User: The target is the doublecortin domain of human oxygen-regulated protein 1.

Target sequence: KRISFYKSGDPQFGGVRVVVNPRSFKSFDALLDNLSRKVPLPFGVRNISTPRGRHSITRLEELEDGESYLCSHGRKVQPVDLD

Starting minibinder: SMREMRAAALIARGKRLLDQLEKASGKRAERLIRQLNRTFNQLRALGEHEIAAIGDEIVEDIVEAAQ

Here is the predicted structure of the unmutated complex.
């Protein structure tokens, strides 16, 4: 799966594209560790949510190919008002 | 600068303590929360109020998830 990750609350961050499959990441925590190196957030990436910030993603199989998700420091995600 | 280097060290310490808190319970969790509060107060003393507030929010999230 090719998935785009953006930073919650920061419309200026251009995002990162990551290939997610069983060989790339052995666990959801491994994905979070990888994203923490790529997405600048204080204390690392600790939550992934849907684009509007309404649902937290907690399992790799919940990610959909070609979709975009928000990286945040917690479950209380601030929606980004783009355009 | 020395201020920026000290803040980065405190942020790194905060991350390690938060990672430990996610796996802790009982008295260990209480001890970690006290250490986190001290770390975030040190960030405030350096002027990093926004980062410290984010740290407080993360502690809240972890505590709420444990309930």
């Amino acid at each position: 799966k090719r998935i785009s990750f953006y930073k919650s609350g920061d419309p200026q961050f251009g995002g990162v594209r990551v290939v997610v499959n069983p060989r790339s990441f052995k666990s959801f925590d491994a994905l979070l560790d990888n994203l923490s190196r790529k997405v600048p957030l204080p204390f690392g990436v600790r939550n992934i949510s849907t684009p509007r910030g309404r649902h937290s993603i907690t399992r790799l199989e919940e990610l959909e190919d070609g979709e975009s998700y928000l990286c945040s420091h917690g479950r209380k995600v601030q929606p980004v008002d783009l355009d | 600068s020395m201020r920026e280097m000290r803040a980065a060290a405190l942020i790194a310490r905060g991350k390690r303590l938060l990672d430990q808190l996610e796996k802790a319970s009982g008295k260990r969790a209480e001890r970690l929360i006290r250490q986190l509060n001290r770390t975030f107060n040190q960030l405030r003393a350096l002027g990093e109020h926004e980062i410290a507030a984010i740290g407080d929010e993360i502690v809240e999230d972890i505590v709420e998830a444990a309930q």

All structures and outcomes here are computed predictions, with no experimental confirmation.

Evaluate the effect of E22W/G55V/I58W/D61E on affinity for the target.

Reply: Predicted affinity falls sharply. In the starting binder, Glu22 forms a salt bridge with target Arg46, Ile58 rests against target Phe43, Arg46 and His73, and Asp61 hydrogen-bonds to the backbone of target Arg75. This candidate cannot be placed reliably. Lost charge pairing or added bulk may be responsible, but no single substitution can be blamed.

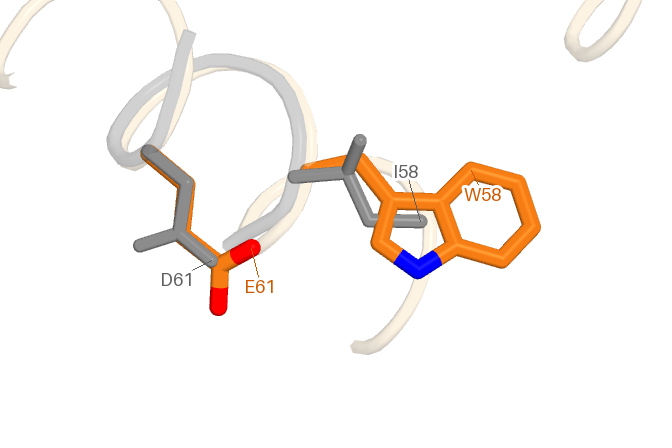
I58W/D61E with the old binder overlaid on the new pose, showing old side chains in gray, new ones in orange and target residues, wherever drawn, in blue. In every panel, a dashed line is a polar contact in that particular model; the discussion ignores those that don't recur across predictions.

User: How would I11T change the interaction?

Reply: It likely wouldn't change it. Binder Thr11 touches target Phe43 as isoleucine does, and binder Lys15 gains contact with target Gly44. Threonine's branched shape may preserve enough of the packing. The starting design remains the current lead.

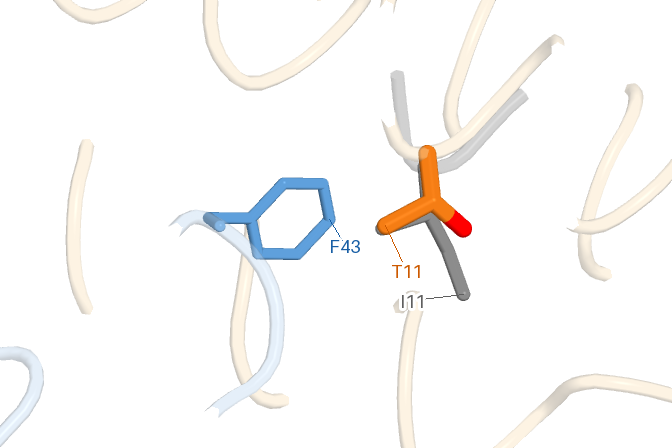
I11T beside target Phe43.

User: Is K15M favourable or unfavourable for binding?

Reply: Neither; it is predicted to be neutral and is not kept. Methionine retains lysine's contact with target Phe43, removes a positive charge near target Arg46 and makes a backbone hydrogen bond to that arginine. Losses elsewhere, including binder Ile54's contact with Phe43, may offset any benefit.

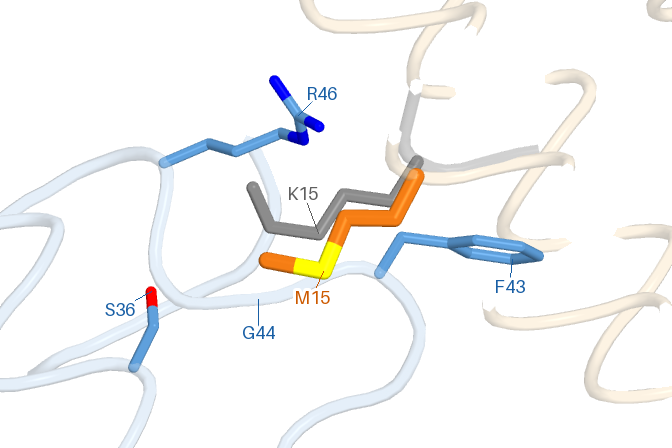
K15M with target Ser36, Phe43, Gly44 and Arg46.

User: For I51W, in which direction does binding move?

Reply: Downward: modelled binding deteriorates. Tryptophan meets target Pro42 and Phe43 just as isoleucine does, and new salt bridges appear elsewhere, so the contacts don't explain the decline.

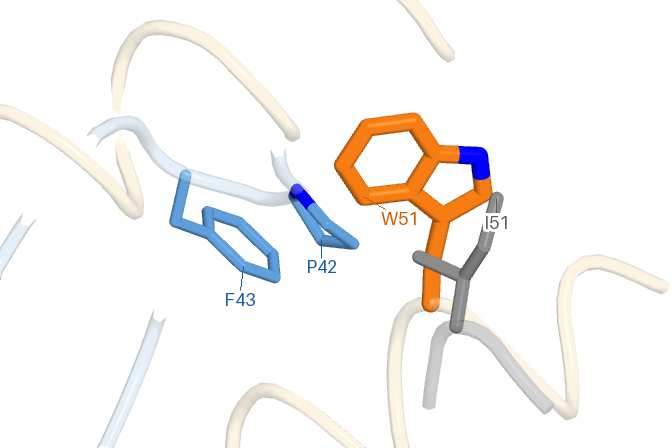
I51W beside target Pro42 and Phe43.

User: Relative to the current lead, would I11L/G14F/I58F/D61Y raise or lower binding?

Reply: It is expected to lower it greatly. Binder Ile11 and Ile58 originally lie against target Phe43, which binder Gly14 just grazes. With the substitutions, no dependable complex emerges, perhaps because the new aromatic rings crowd the interface.

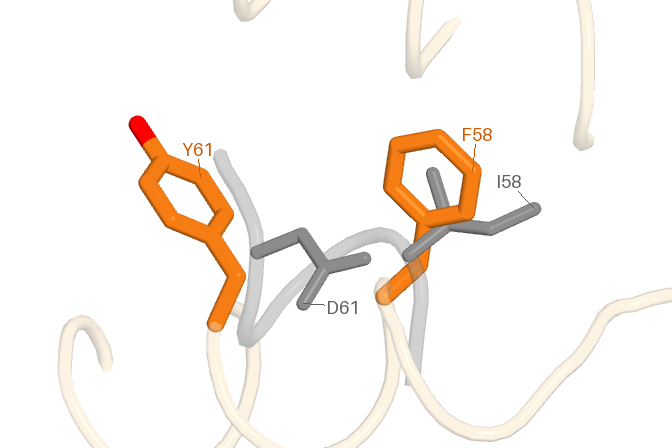
I58F/D61Y, with the old binder overlaid on the new pose.

User: Evaluate the effect of I11M/L18W/E22W/E64T on affinity.

Reply: Computed affinity drops steeply, and the binding arrangement becomes uncertain. In the current lead, Ile11 and Leu18 touch target Phe43, Glu22 pairs with target Arg46, and Glu64 has no consistent partner. Bulky tryptophans and the lost charge are plausible causes, though this candidate cannot separate them.

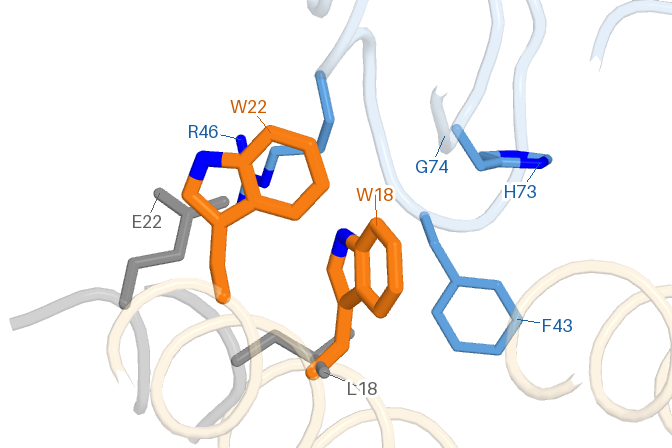
L18W/E22W with target Phe43, Arg46, His73 and Gly74.

User: How would I54Q change the interaction?

Reply: It is predicted to strengthen it, and this candidate becomes the current lead. Isoleucine contacts target Phe43 and His73, whereas glutamine keeps only His73. Meanwhile, binder Ile11 reaches target Pro42 and binder Leu18 reaches target Arg46. A long polar side chain may suit the histidine and let neighbouring residues settle closer.

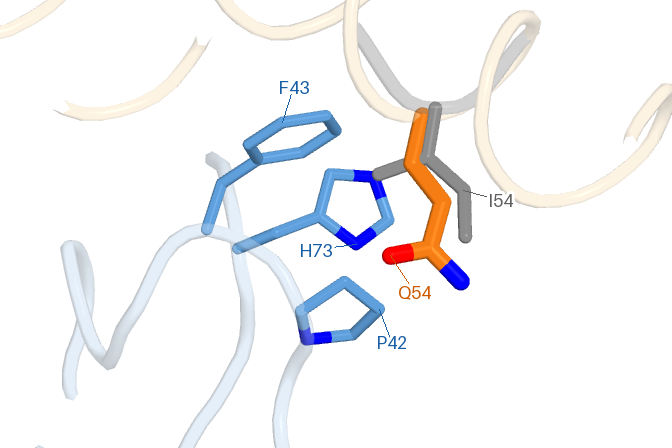
I54Q with target Pro42, Phe43 and His73.

User: Is G14W favourable or unfavourable?

Reply: Strongly unfavourable in the prediction. Binder Gly14, in the first helix, only brushes target Phe43, and tryptophan there leaves no credible bound structure. Glycine's lack of a side chain probably makes room for the target's ring.

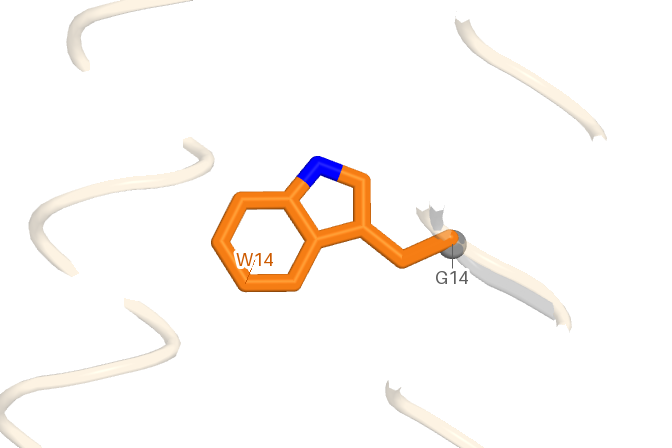
G14W, with the old binder overlaid on the new pose.

User: For K15Y, indicate the direction of any change in binding.

Reply: Slightly upward, as modelled, so K15Y joins I54Q in the current lead. Tyrosine keeps the contact with target Phe43, adds target Gly44 and removes lysine's charge near target Arg46. Since methionine also removes that charge without a gain, the ring's broader packing may be what helps.

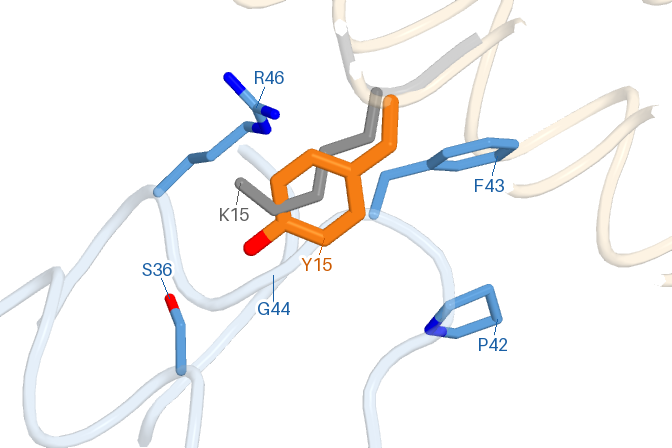
K15Y with target Phe43, Gly44 and Arg46.

User: Would Y15K/H49P/I51V/Q54I raise or lower binding?

Reply: Lower it, by prediction. Both retained substitutions are reversed, returning a positive charge beside target Arg46. Binder Val51 and Ile11 no longer reach target Pro42, and binder Glu57 loses a hydrogen bond to target His73. Binder position 49 has no stable contact either way. The reversals probably contribute, but their share is unknown.

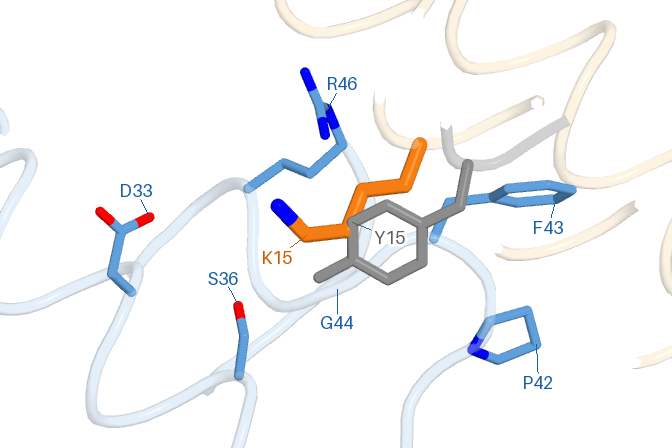
Y15K with target Pro42, Phe43, Gly44 and Arg46.

User: Evaluate the effect of D61E on affinity.

Reply: Predicted affinity probably decreases, so the current lead stands. Glutamate preserves aspartate's packing against target Arg75 and the hydrogen bond to its backbone, while also touching target Gly74. Nothing in these contacts accounts for a loss.

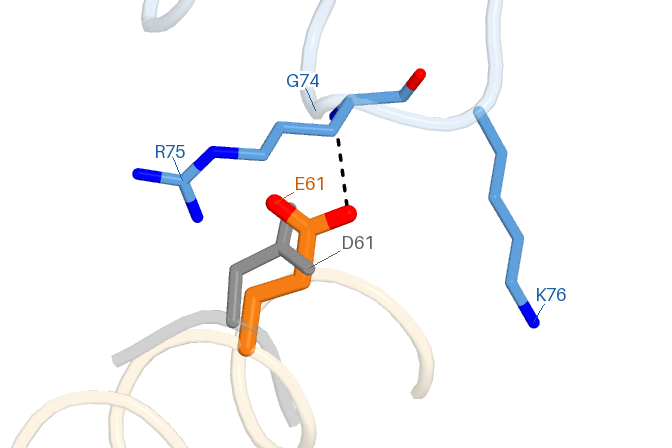
D61E with target Gly74, Arg75 and Lys76.

User: How would I51Y change the interaction?

Reply: It is expected to weaken it severely. Binder Ile51 nestles against target Pro42 and Phe43, but the tyrosine candidate has no reliable placement. With tryptophan also faring poorly, this site seems to prefer an aliphatic side chain to a large ring.

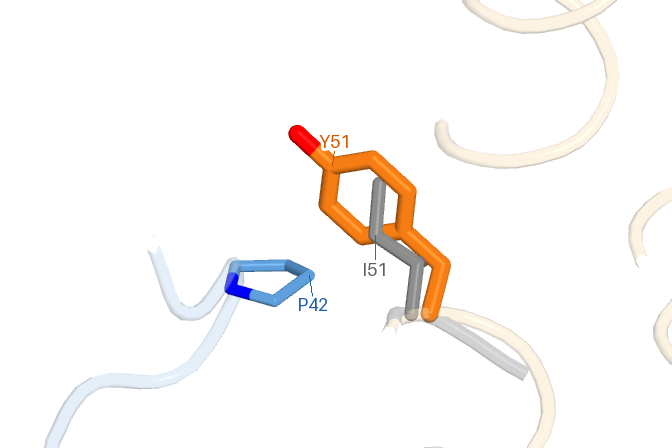
I51Y near target Pro42, with the old binder overlaid on the new pose.

User: State whether G55F is favourable or unfavourable.

Reply: Highly unfavourable, as computed. Binder Gly55, in the third helix, skims target Phe43, and phenylalanine there leaves the complex unresolved. Like binder Gly14, it probably provides space that a large side chain would fill.

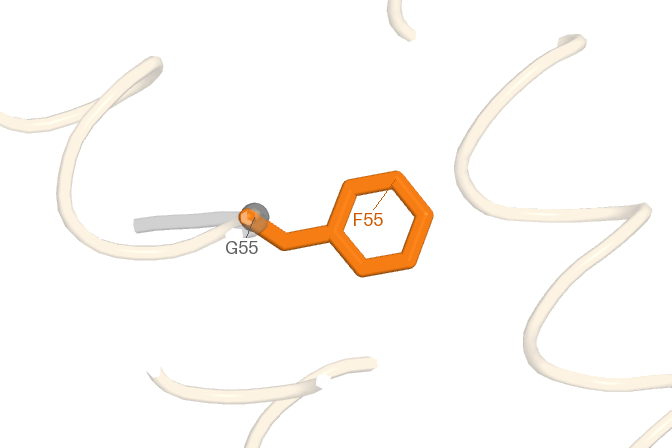
G55F, with the old binder overlaid on the new pose.

User: For D19N/T39V/A53S/D61E, which way does binding move?

Reply: Upward: predicted binding improves, and all four substitutions enter the current lead. Binder Asn19 hydrogen-bonds to target Arg46 in place of aspartate's salt bridge. Binder Glu61 keeps its hold on the backbone of target Arg75, adds a salt bridge to that residue and touches target Gly74. Binder positions 39 and 53 make no lasting contact. D61E alone is probably detrimental, so the gain can only be assigned to the combination.

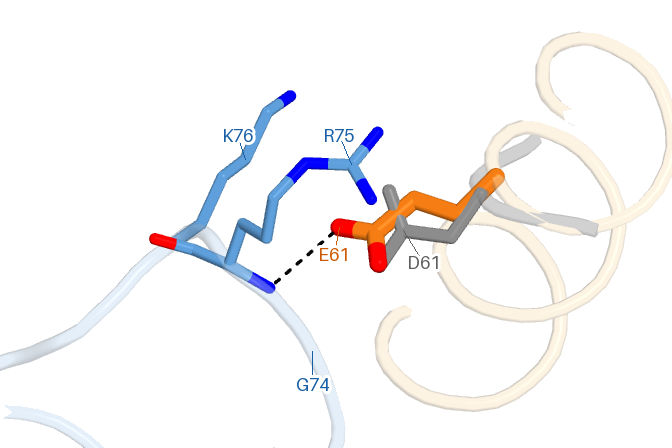
D61E in this candidate, with target Gly74, Arg75 and Lys76.

User: Relative to the current lead, would Q54T raise or lower binding?

Reply: It is predicted to lower it substantially. Threonine still touches target His73, but binder Glu57 loses its hydrogen bond to that histidine and binder Ile11 loses target Pro42. A new hydrogen bond from binder Tyr15 to target Asp33 does not compensate. Polarity alone seems insufficient: glutamine may support its neighbours better than the shorter, branched threonine or isoleucine.

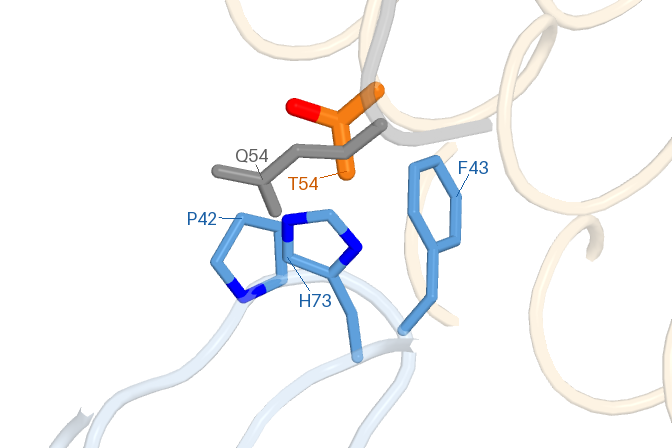
Q54T with target Pro42, Phe43 and His73.

User: Evaluate the effect of E57N on affinity.

Reply: Modelled affinity decreases sharply. Binder Glu57 hydrogen-bonds to target His73 and lies against target Lys76, whereas asparagine holds neither, probably because it is shorter and uncharged. A new salt bridge from binder Glu64 to target Lys76 does not make up the difference.

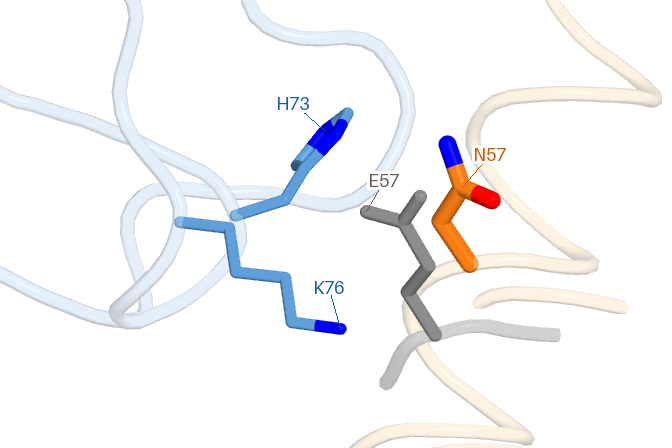
E57N with target His73 and Lys76.

User: How would I58F change the interaction?

Reply: It would weaken it greatly, according to the prediction. Binder Ile58 sits among target Phe43, Arg46 and His73, and with phenylalanine no trustworthy arrangement is found. A rigid ring is probably too large for that junction.

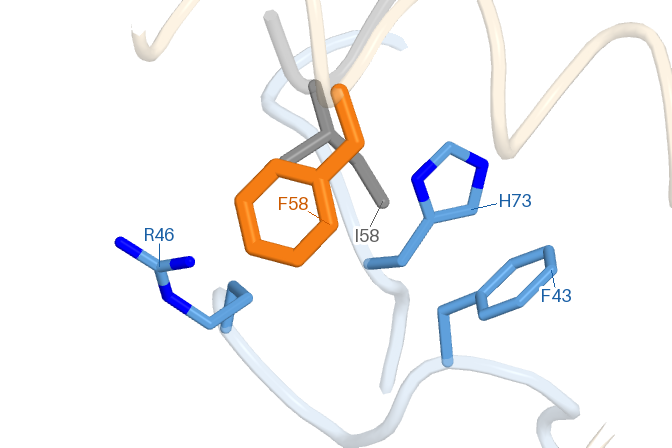
I58F with target Phe43, Arg46 and His73.

User: Which design is best overall?

Reply: The one carrying K15Y/D19N/T39V/A53S/I54Q/D61E. It has a confidently modelled interface and is predicted to bind far better than the starting design.

Final sequence: SMREMRAAALIARGYRLLNQLEKASGKRAERLIRQLNRVFNQLRALGEHEIASQGDEIVEEIVEAAQ

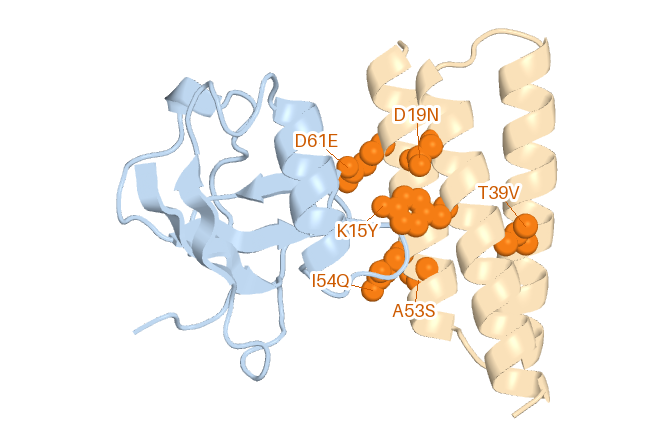
The final complex, with the target in pale blue, the binder in pale orange and side chains that differ from the start as orange spheres.

User: What does this target want from a binder?

Reply: The predictions favour a hydrophobic pocket around target Phe43, lined by binder Ile11, Tyr15, Leu18, Phe40, Ile51 and Ile58. Position 11 tolerates threonine, and tyrosine at 15 gives a slight advantage.

Around that pocket, they favour polar side chains with enough reach. Binder Asn19 and Glu22 engage target Arg46, binder Gln54 and Glu57 meet target His73, and binder Glu61 and Glu64 pair with target Arg75. Of these, Gln54 and Glu57 have the clearest support from single substitutions.

The predictions argue against large side chains in place of binder Gly14 or Gly55, aromatic rings at 51 or 58, and shorter side chains at 54 or 57.